# Reshaping a nanobody against cysteine desulfurase

The target is cysteine desulfurase from *Aerococcus*.

Target sequence: MAYPKTAKLPGGAKVYQLHPDCKKYSLRDYHFAETKSGNFQYDQEVKPDFASARSVRLKITVDKELTGLKMNVTNQKGLKTVNVFKSDGMADFVEALDFILADMEKYQIIQVVSD

Starting nanobody, numbered sequentially: EVQLLESGGGEVQPGGSLRLSCAASGFTLSSYYMSWYRQAPGKQREWVSTIFLGGVTFYAESVKGRFTISRDNAKNTLYLQMSSLRAEDTAVYYCAASKGLWGLSPSGSSSGNNYWGQGTLVTVKP

The two are predicted to dock like this:
């Protein structure tokens, strides 16, 4: 039942953990949905630009005790894990995901674990 | 009850600057992805810039380096600082708010709540 303390995007190099100042209200304000068990789920369609018909989904879950997180990127339907770092023609998705994750860092949701 | 009210438009010479404001009421501006769009006569609205919840900013290529989006959460106000203005920048500028990233569209609904302002006209003399 324990969530891992660190998480990576599928195929990604950066390692994330919850920001030490992350609070339940921060997750709610950042549009995480609270589950029946009290965990928090973020599920956001991500496009390489505003006009694109192509998308992936960024999914992040945080346990109710705010001890750990899980991260995934899926296809548009949310059914299959996607490795945007190895797929041809997905570099623009990597950039869009990096913007969102950087924004979550600034909002004190997550942080990059330094080497 | 939700309102977005743009101001600061006007006439300006090429190379000039303007600062647009968008006062938000009925909601907390920092809880939304806030964007500027523009619409030239006879054209569809086009995206200009977005500021994310955490303050990360994103720009259309045509305005990058010339326009700066910012917000003042205490005044519940969004800004667009425009510099090095060109005739091509002539348009009605709209403030927009959405809870769904990437969901704002000039022609349609999005996956989240969307609010639009009434617009403010910017005219850059030829």
């Amino acid at each position: 039942m324990a969530y891992p303390k660190t998480a990576k995007l599928p195929g990604g190099a950066k390692v994330y953990q919850l920001h030490p100042d992350c609070k339940k209200y921060s997750l709610r304000d950042y549009h995480f949905a609270e589950t029946k068990s009290g965990n928090f789920q973020y599920d956001q369609e991500v496009k390489p630009d505003f006009a694109s018909a192509r998308s992936v989904r960024l999914k992040i879950t945080v346990d109710k005790e705010l001890t750990g997180l899980k991260m995934n990127v899926t296809n548009q339907k949310g059914l299959k894990t996607v490795n945007v770092f190895k797929s041809d023609g997905m570099a623009d998705f990597v950039e869009a995901l990096d913007f969102i994750l950087a924004d979550m860092e600034k909002y004190q949701i997550i942080q990059v674990v330094s080497d | 009850e939700v309102q977005l009210l743009e101001s600061g438009g006007g006439e300006v010479q090429p190379g000039g600057s303007l600062r647009l404001s968008c006062a938000a009421s009925g909601f907390t501006l920092s809880s939304y992805y806030m964007s500027w769009y523009r619409q030239a006569p006879g054209k569809q609205r086009e995206w200009v810039s977005t500021i994310f919840l955490g303050g990360v900013t994103f720009y259309a290529e045509s305005v990058k380096g010339r326009f700066t989006i910012s917000r003042d959460n205490a005044k519940n106000t969004l800004y667009l600082q425009m510099s090095s203005l060109r005739a091509e920048d002539t348009a009605v500028y709209y403030c927009a708010a959405s809870k769904g990233l990437w969901g704002l569209s000039p022609s349609g609904s999005s996956s989240g709540n969307n609010y639009w302002g009434q617009g403010t006209l910017v005219t850059v003399k030829p």

All structures and binding effects here are computed predictions, so experiments might show something different.

## The CDR2 turn and CDR3

Q: In round 1, the binder's Gly54 and Gly55 make backbone hydrogen bonds to target Asp103, while its Trp102 rests against target Val46 and Phe50. What would you expect G54N, G55D and W102Y to do to binding?

A: Probably weaken it greatly, so the starting design remains the template, the best design so far. No reliable binding arrangement emerges. Placing Asp55 near the target's Asp103 may cause repulsion, but the three changes cannot be separated.

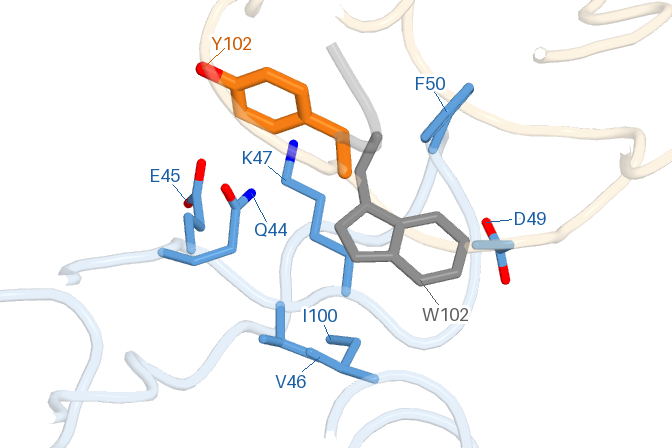
W102Y near target Val46, Lys47 and Phe50, with the old side chain gray, the new one orange and target residues blue. Throughout, dashed lines are the polar contacts of just the one model drawn; a bond that most other predictions lack is treated as absent in the text.

Q: The binder's Phe58 lies against target Phe99. Does F58I reduce affinity in round 2?

A: No, predicted affinity increases, and this becomes the template. Ile58 still meets Phe99. Binder Pro106 gains contact with target Phe50, while binder Leu101 loses a backbone hydrogen bond to target Gln44. A branched hydrophobic side chain apparently suits this spot better than a ring.

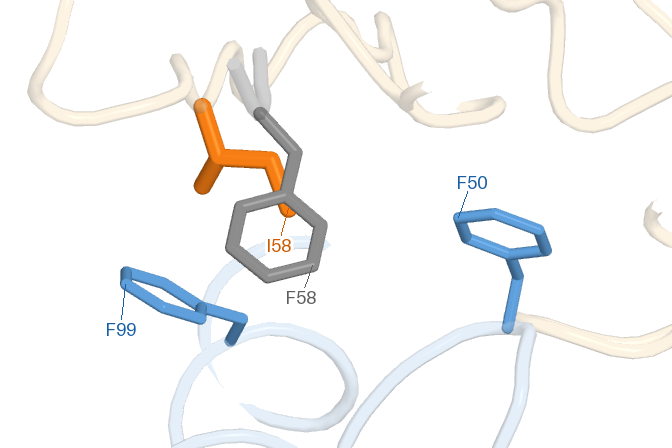
F58I beside target Phe50 and Phe99.

Q: Binder Leu101 contacts target Ile100, and binder Ser105 grazes target Phe50. Would you expect L101E and S105A, in round 3, to loosen the hold?

A: No, the modelled hold is about the same, and the template stays. The binder shifts: Ala105 meets target Lys47, Asp49 and Phe50, but Glu101 finds no steady partner, and binder Trp102 and Pro106 lose contact with Lys47 and Phe50 respectively. Gains and losses may cancel.

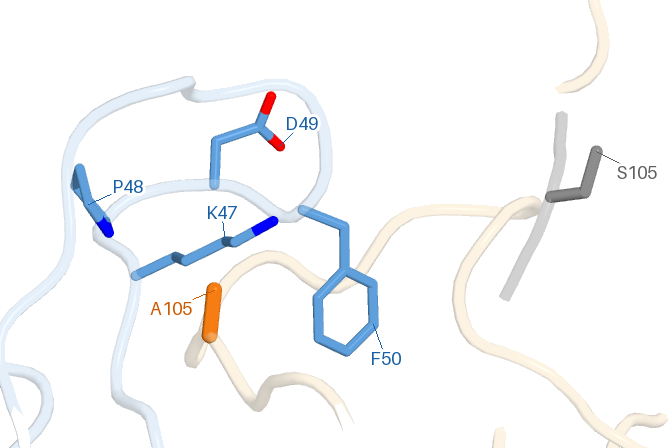
S105A near target Lys47, Asp49 and Phe50, with the old binder overlaid on the new pose.

## CDR1 and the hydrophobic patch

Q: Binder Tyr33 brushes target Tyr30 and Tyr42, while binder Phe52 sits against target Phe99, Ile100 and Asp103. What should Y33Q and F52L do to binding in round 4, if anything?

A: Probably little, and neither is kept. The binder shifts, Gln33 has no lasting contact, and Leu52 retains only Asp103. Other contacts with target His31 and Ile100 also disappear. These losses leave the steady outcome unexplained.

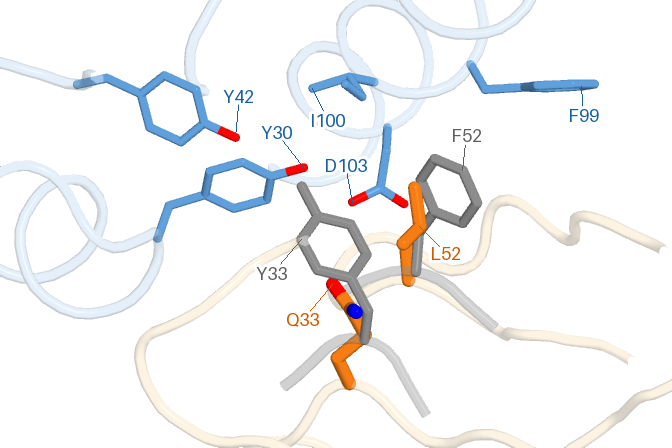
F52L and Y33Q with target Tyr30, Tyr42, Phe99, Ile100 and Asp103.

Q: Binder Ser31 makes a backbone hydrogen bond to target His31, and binder Tyr33 skims target Tyr30 and Tyr42. The template's Trp102 meets target Lys47, Asp49 and Phe50. Do S31Y, Y33F and W102Y reduce affinity in round 5?

A: No, computed affinity rises, and all three enter the template. Tyr31 keeps the hydrogen bond and adds packing against target Asp29. Phe33 only brushes Tyr30, and Tyr102 only grazes target Glu45 and Lys47. The larger surface of Tyr31 may help, though no change is tested alone.

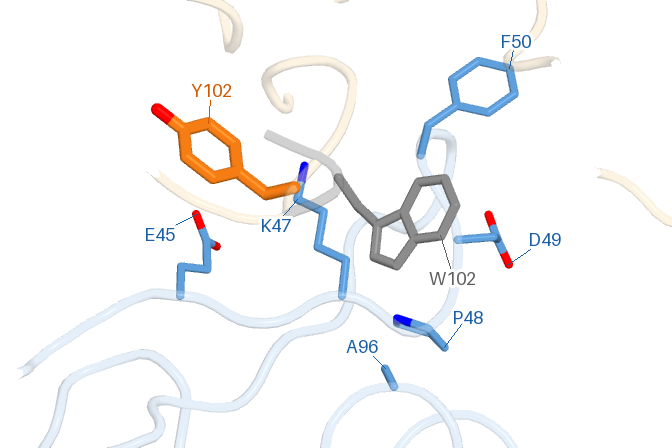
W102Y near target Glu45, Lys47, Asp49 and Phe50.

Q: Binder Phe52 covers target Phe99, Ile100 and Asp103. Binder Leu53 touches target Tyr30 and, like Gly55, bonds through its backbone to Asp103. Would F52S, L53Q and G55Q loosen the hold in round 6?

A: Yes, the predicted hold loosens sharply, and the template stands. The binder has no convincing placement. Swapping two hydrophobic side chains for polar ones plausibly costs buried surface, and losing glycine may strain the turn.

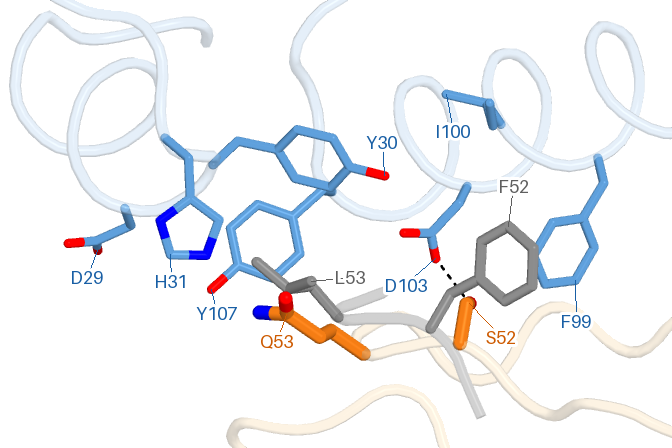
L53Q and F52S with target Tyr30, Phe99, Ile100, Asp103 and Tyr107.

Q: Binder Phe33 grazes target Tyr30. Binder Phe52 and Ile58 share target Phe99, with Phe52 also reaching Ile100 and Asp103. What would you expect from F33Y, F52S and I58M in round 7?

A: Probably much weaker binding, so none is kept. All three new residues touch Phe99, Tyr33 hydrogen-bonds to Tyr30, and Ser52 to Asp103. Despite further gains elsewhere, binder Leu53, Gly55 and Val56 lose their backbone bonds to Asp103. The new contacts seem a poor trade for that backbone grip.

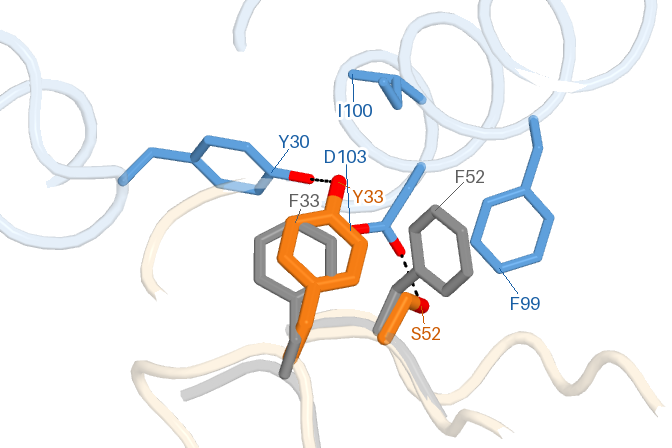
F52S and F33Y with target Tyr30, Phe99, Ile100 and Asp103.

Q: Binder Tyr31 contacts target Asp29 and His31, while binder Val56 both packs against and hydrogen-bonds to target Asp103. Do Y31H and V56R reduce affinity in round 8?

A: Yes, predicted affinity falls, and the template is retained. The binder's new histidine preserves the tyrosine's contacts, but Arg56 leaves Asp103 for target Phe99. The lost backbone bond is a plausible cause, and the added positive charge yields no salt bridge in return.

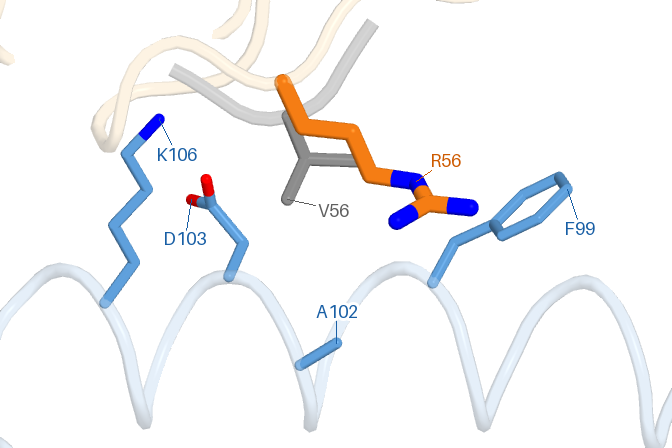
V56R beside target Phe99, Ala102, Asp103 and Lys106.

Q: Round 9 again starts with binder Phe33 skimming target Tyr30, and binder Phe52 against target Phe99, Ile100 and Asp103. Would F33Y and F52E loosen the hold?

A: Yes, the modelled hold is far looser, and both are dropped. No dependable pose results. Glutamate probably fits badly because it brings negative charge to a hydrophobic patch beside an aspartate.

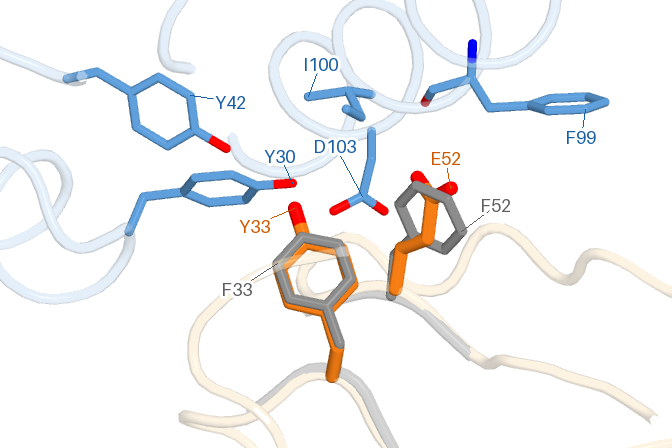
F52E and F33Y overlaid on the earlier pose, near target Tyr30, Phe99, Ile100 and Asp103.

## Around the target's Asp103

Q: Binder Gly54 offers target Asp103 a backbone hydrogen bond. What should G54A alone do to binding in round 10?

A: Probably weaken it, so the template keeps glycine. Ala54 retains the bond, adds another to target Lys106, and nestles against target Asp103, Lys106 and Tyr107. These richer contacts do not explain the decline.

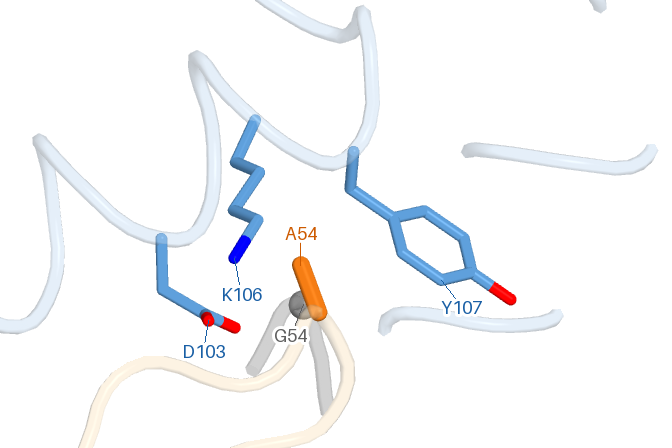
G54A beside target Asp103, Lys106 and Tyr107.

Q: Binder Gly55 also bonds to target Asp103 through its backbone. Does G55L reduce affinity in round 11?

A: Yes, computed affinity drops steeply, and the change is discarded. Leu55 keeps the bond and binder Val56 gains target Lys106, while binder Tyr31 loses target Asp29. The turn may need a backbone shape that glycine adopts most easily.

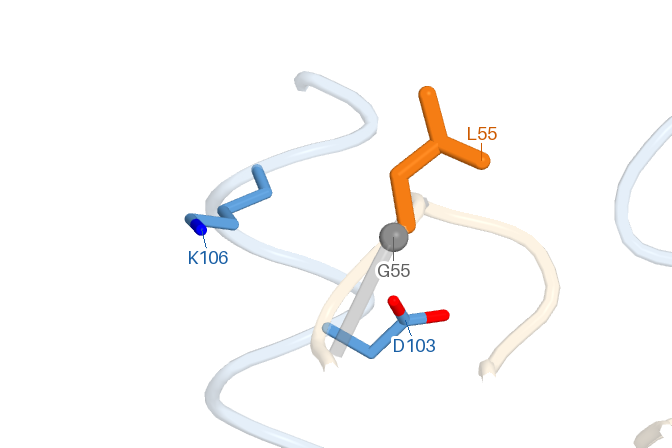
G55L beside target Asp103 and Lys106.

Q: Binder Phe52 rests on target Phe99, Ile100 and Asp103, and binder Gly54 bonds to that aspartate. Would F52E and G54R loosen the hold in round 12?

A: Yes, the predicted hold weakens severely, leaving the template in place. As in round 9, a Glu52 design has no trustworthy pose, suggesting the same charge mismatch, although bulky Arg54 could contribute.

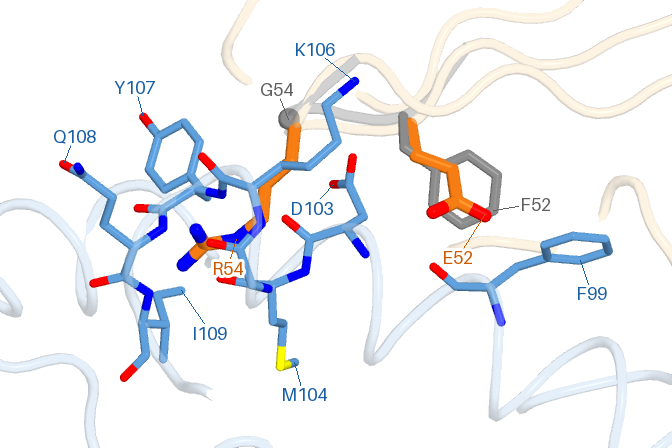
F52E and G54R overlaid on the earlier pose, near target Phe99, Asp103, Lys106 and Tyr107.

Q: Round 13 makes G55Y, where the binder's glycine has only its backbone bond to target Asp103. What would you expect for binding?

A: Probably a large loss, so glycine stays. The bond survives, binder Tyr102 gains a hydrogen bond to target Glu45, and binder Ser109 reaches target Phe50. Since leucine and tyrosine both fare badly with the bond intact, backbone strain is a likelier explanation than contacts.

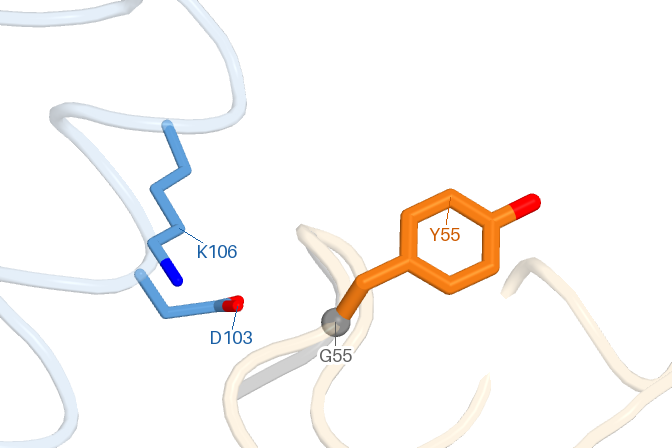
G55Y beside target Asp103 and Lys106.

Q: Binder Gly54 bonds to target Asp103, and binder Gly100 lightly touches target Gln44. Do G54A and G100S reduce affinity in round 14?

A: No, predicted affinity increases, and both join the template. Ala54 keeps the bond and packs against target Asp103, Lys106 and Tyr107. Binder Leu53, Val56 and Tyr102 gain target Tyr107, Ala102 and Val46 respectively. Only G100S separates this design from round 10, so it helps when Ala54 is present. Ser100 still merely brushes Gln44 and may act by steadying CDR3.

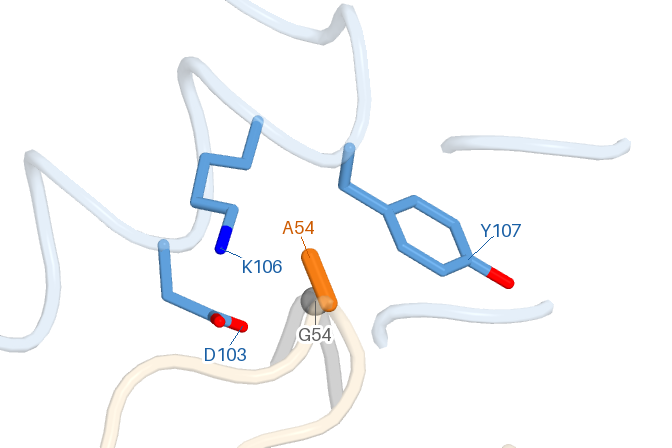
G54A with target Asp103, Lys106 and Tyr107.

Q: Binder Leu53 meets target Tyr30 and Tyr107 and bonds to Asp103. Binder Tyr102 lies against target Glu45, Val46, Lys47 and Phe50, hydrogen-bonding to the Lys47 backbone. Would L53F and Y102L loosen the hold in round 15?

A: Yes, the modelled hold loosens greatly, and neither is kept. Phe53 preserves its contacts and adds target Asp29, but Leu102 only skims target Gln44 and Glu45. Binder Tyr31 loses target Asp29 and His31, and binder Ile58 loses Phe50. Phe53 may crowd Tyr31, while leucine cannot supply tyrosine's hydroxyl.

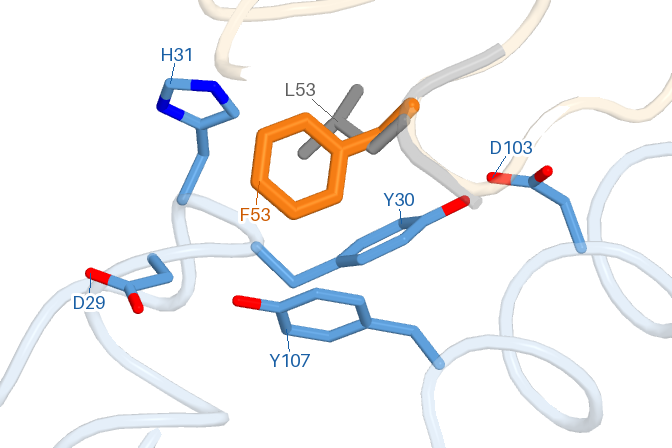
L53F among target Asp29, Tyr30, His31, Asp103 and Tyr107.

## The whole interface

The best design comes from round 14. It carries S31Y, Y33F, G54A, F58I, G100S and W102Y, and is predicted to bind far better than the start, with a confidently modelled interface.

Its sequence: EVQLLESGGGEVQPGGSLRLSCAASGFTLSYYFMSWYRQAPGKQREWVSTIFLAGVTIYAESVKGRFTISRDNAKNTLYLQMSSLRAEDTAVYYCAASKSLYGLSPSGSSSGNNYWGQGTLVTVKP

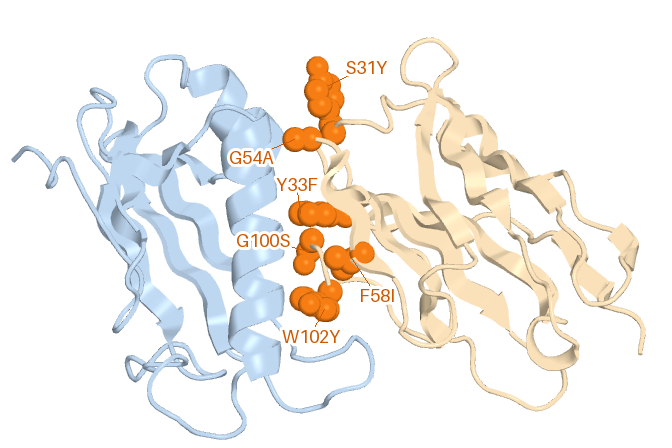
The final complex, with the target pale blue, the binder pale orange and changed side chains as orange spheres.

The predictions favor a binder whose backbone at positions 53 to 56 grips target Asp103, with glycine at 55. Around that grip they favor hydrophobic side chains: binder Phe52, Val56 and Ile58 against target Phe99, and binder Leu53 against target Tyr30 and Tyr107. Leucine appears tolerable at 52, and Ala54 is favored only alongside Ser100.

On the flanks, the preferred binder sets Tyr31 against target Asp29 and His31, and Tyr102 along target Glu45 to Lys47 and Phe50, though neither tyrosine is tested alone.

The predictions argue against large side chains at binder position 55. From combined changes, they also disfavor serine or glutamate at 52, arginine at 56, and Phe53 paired with Leu102. Extra contacts alone are no assurance of tighter predicted binding.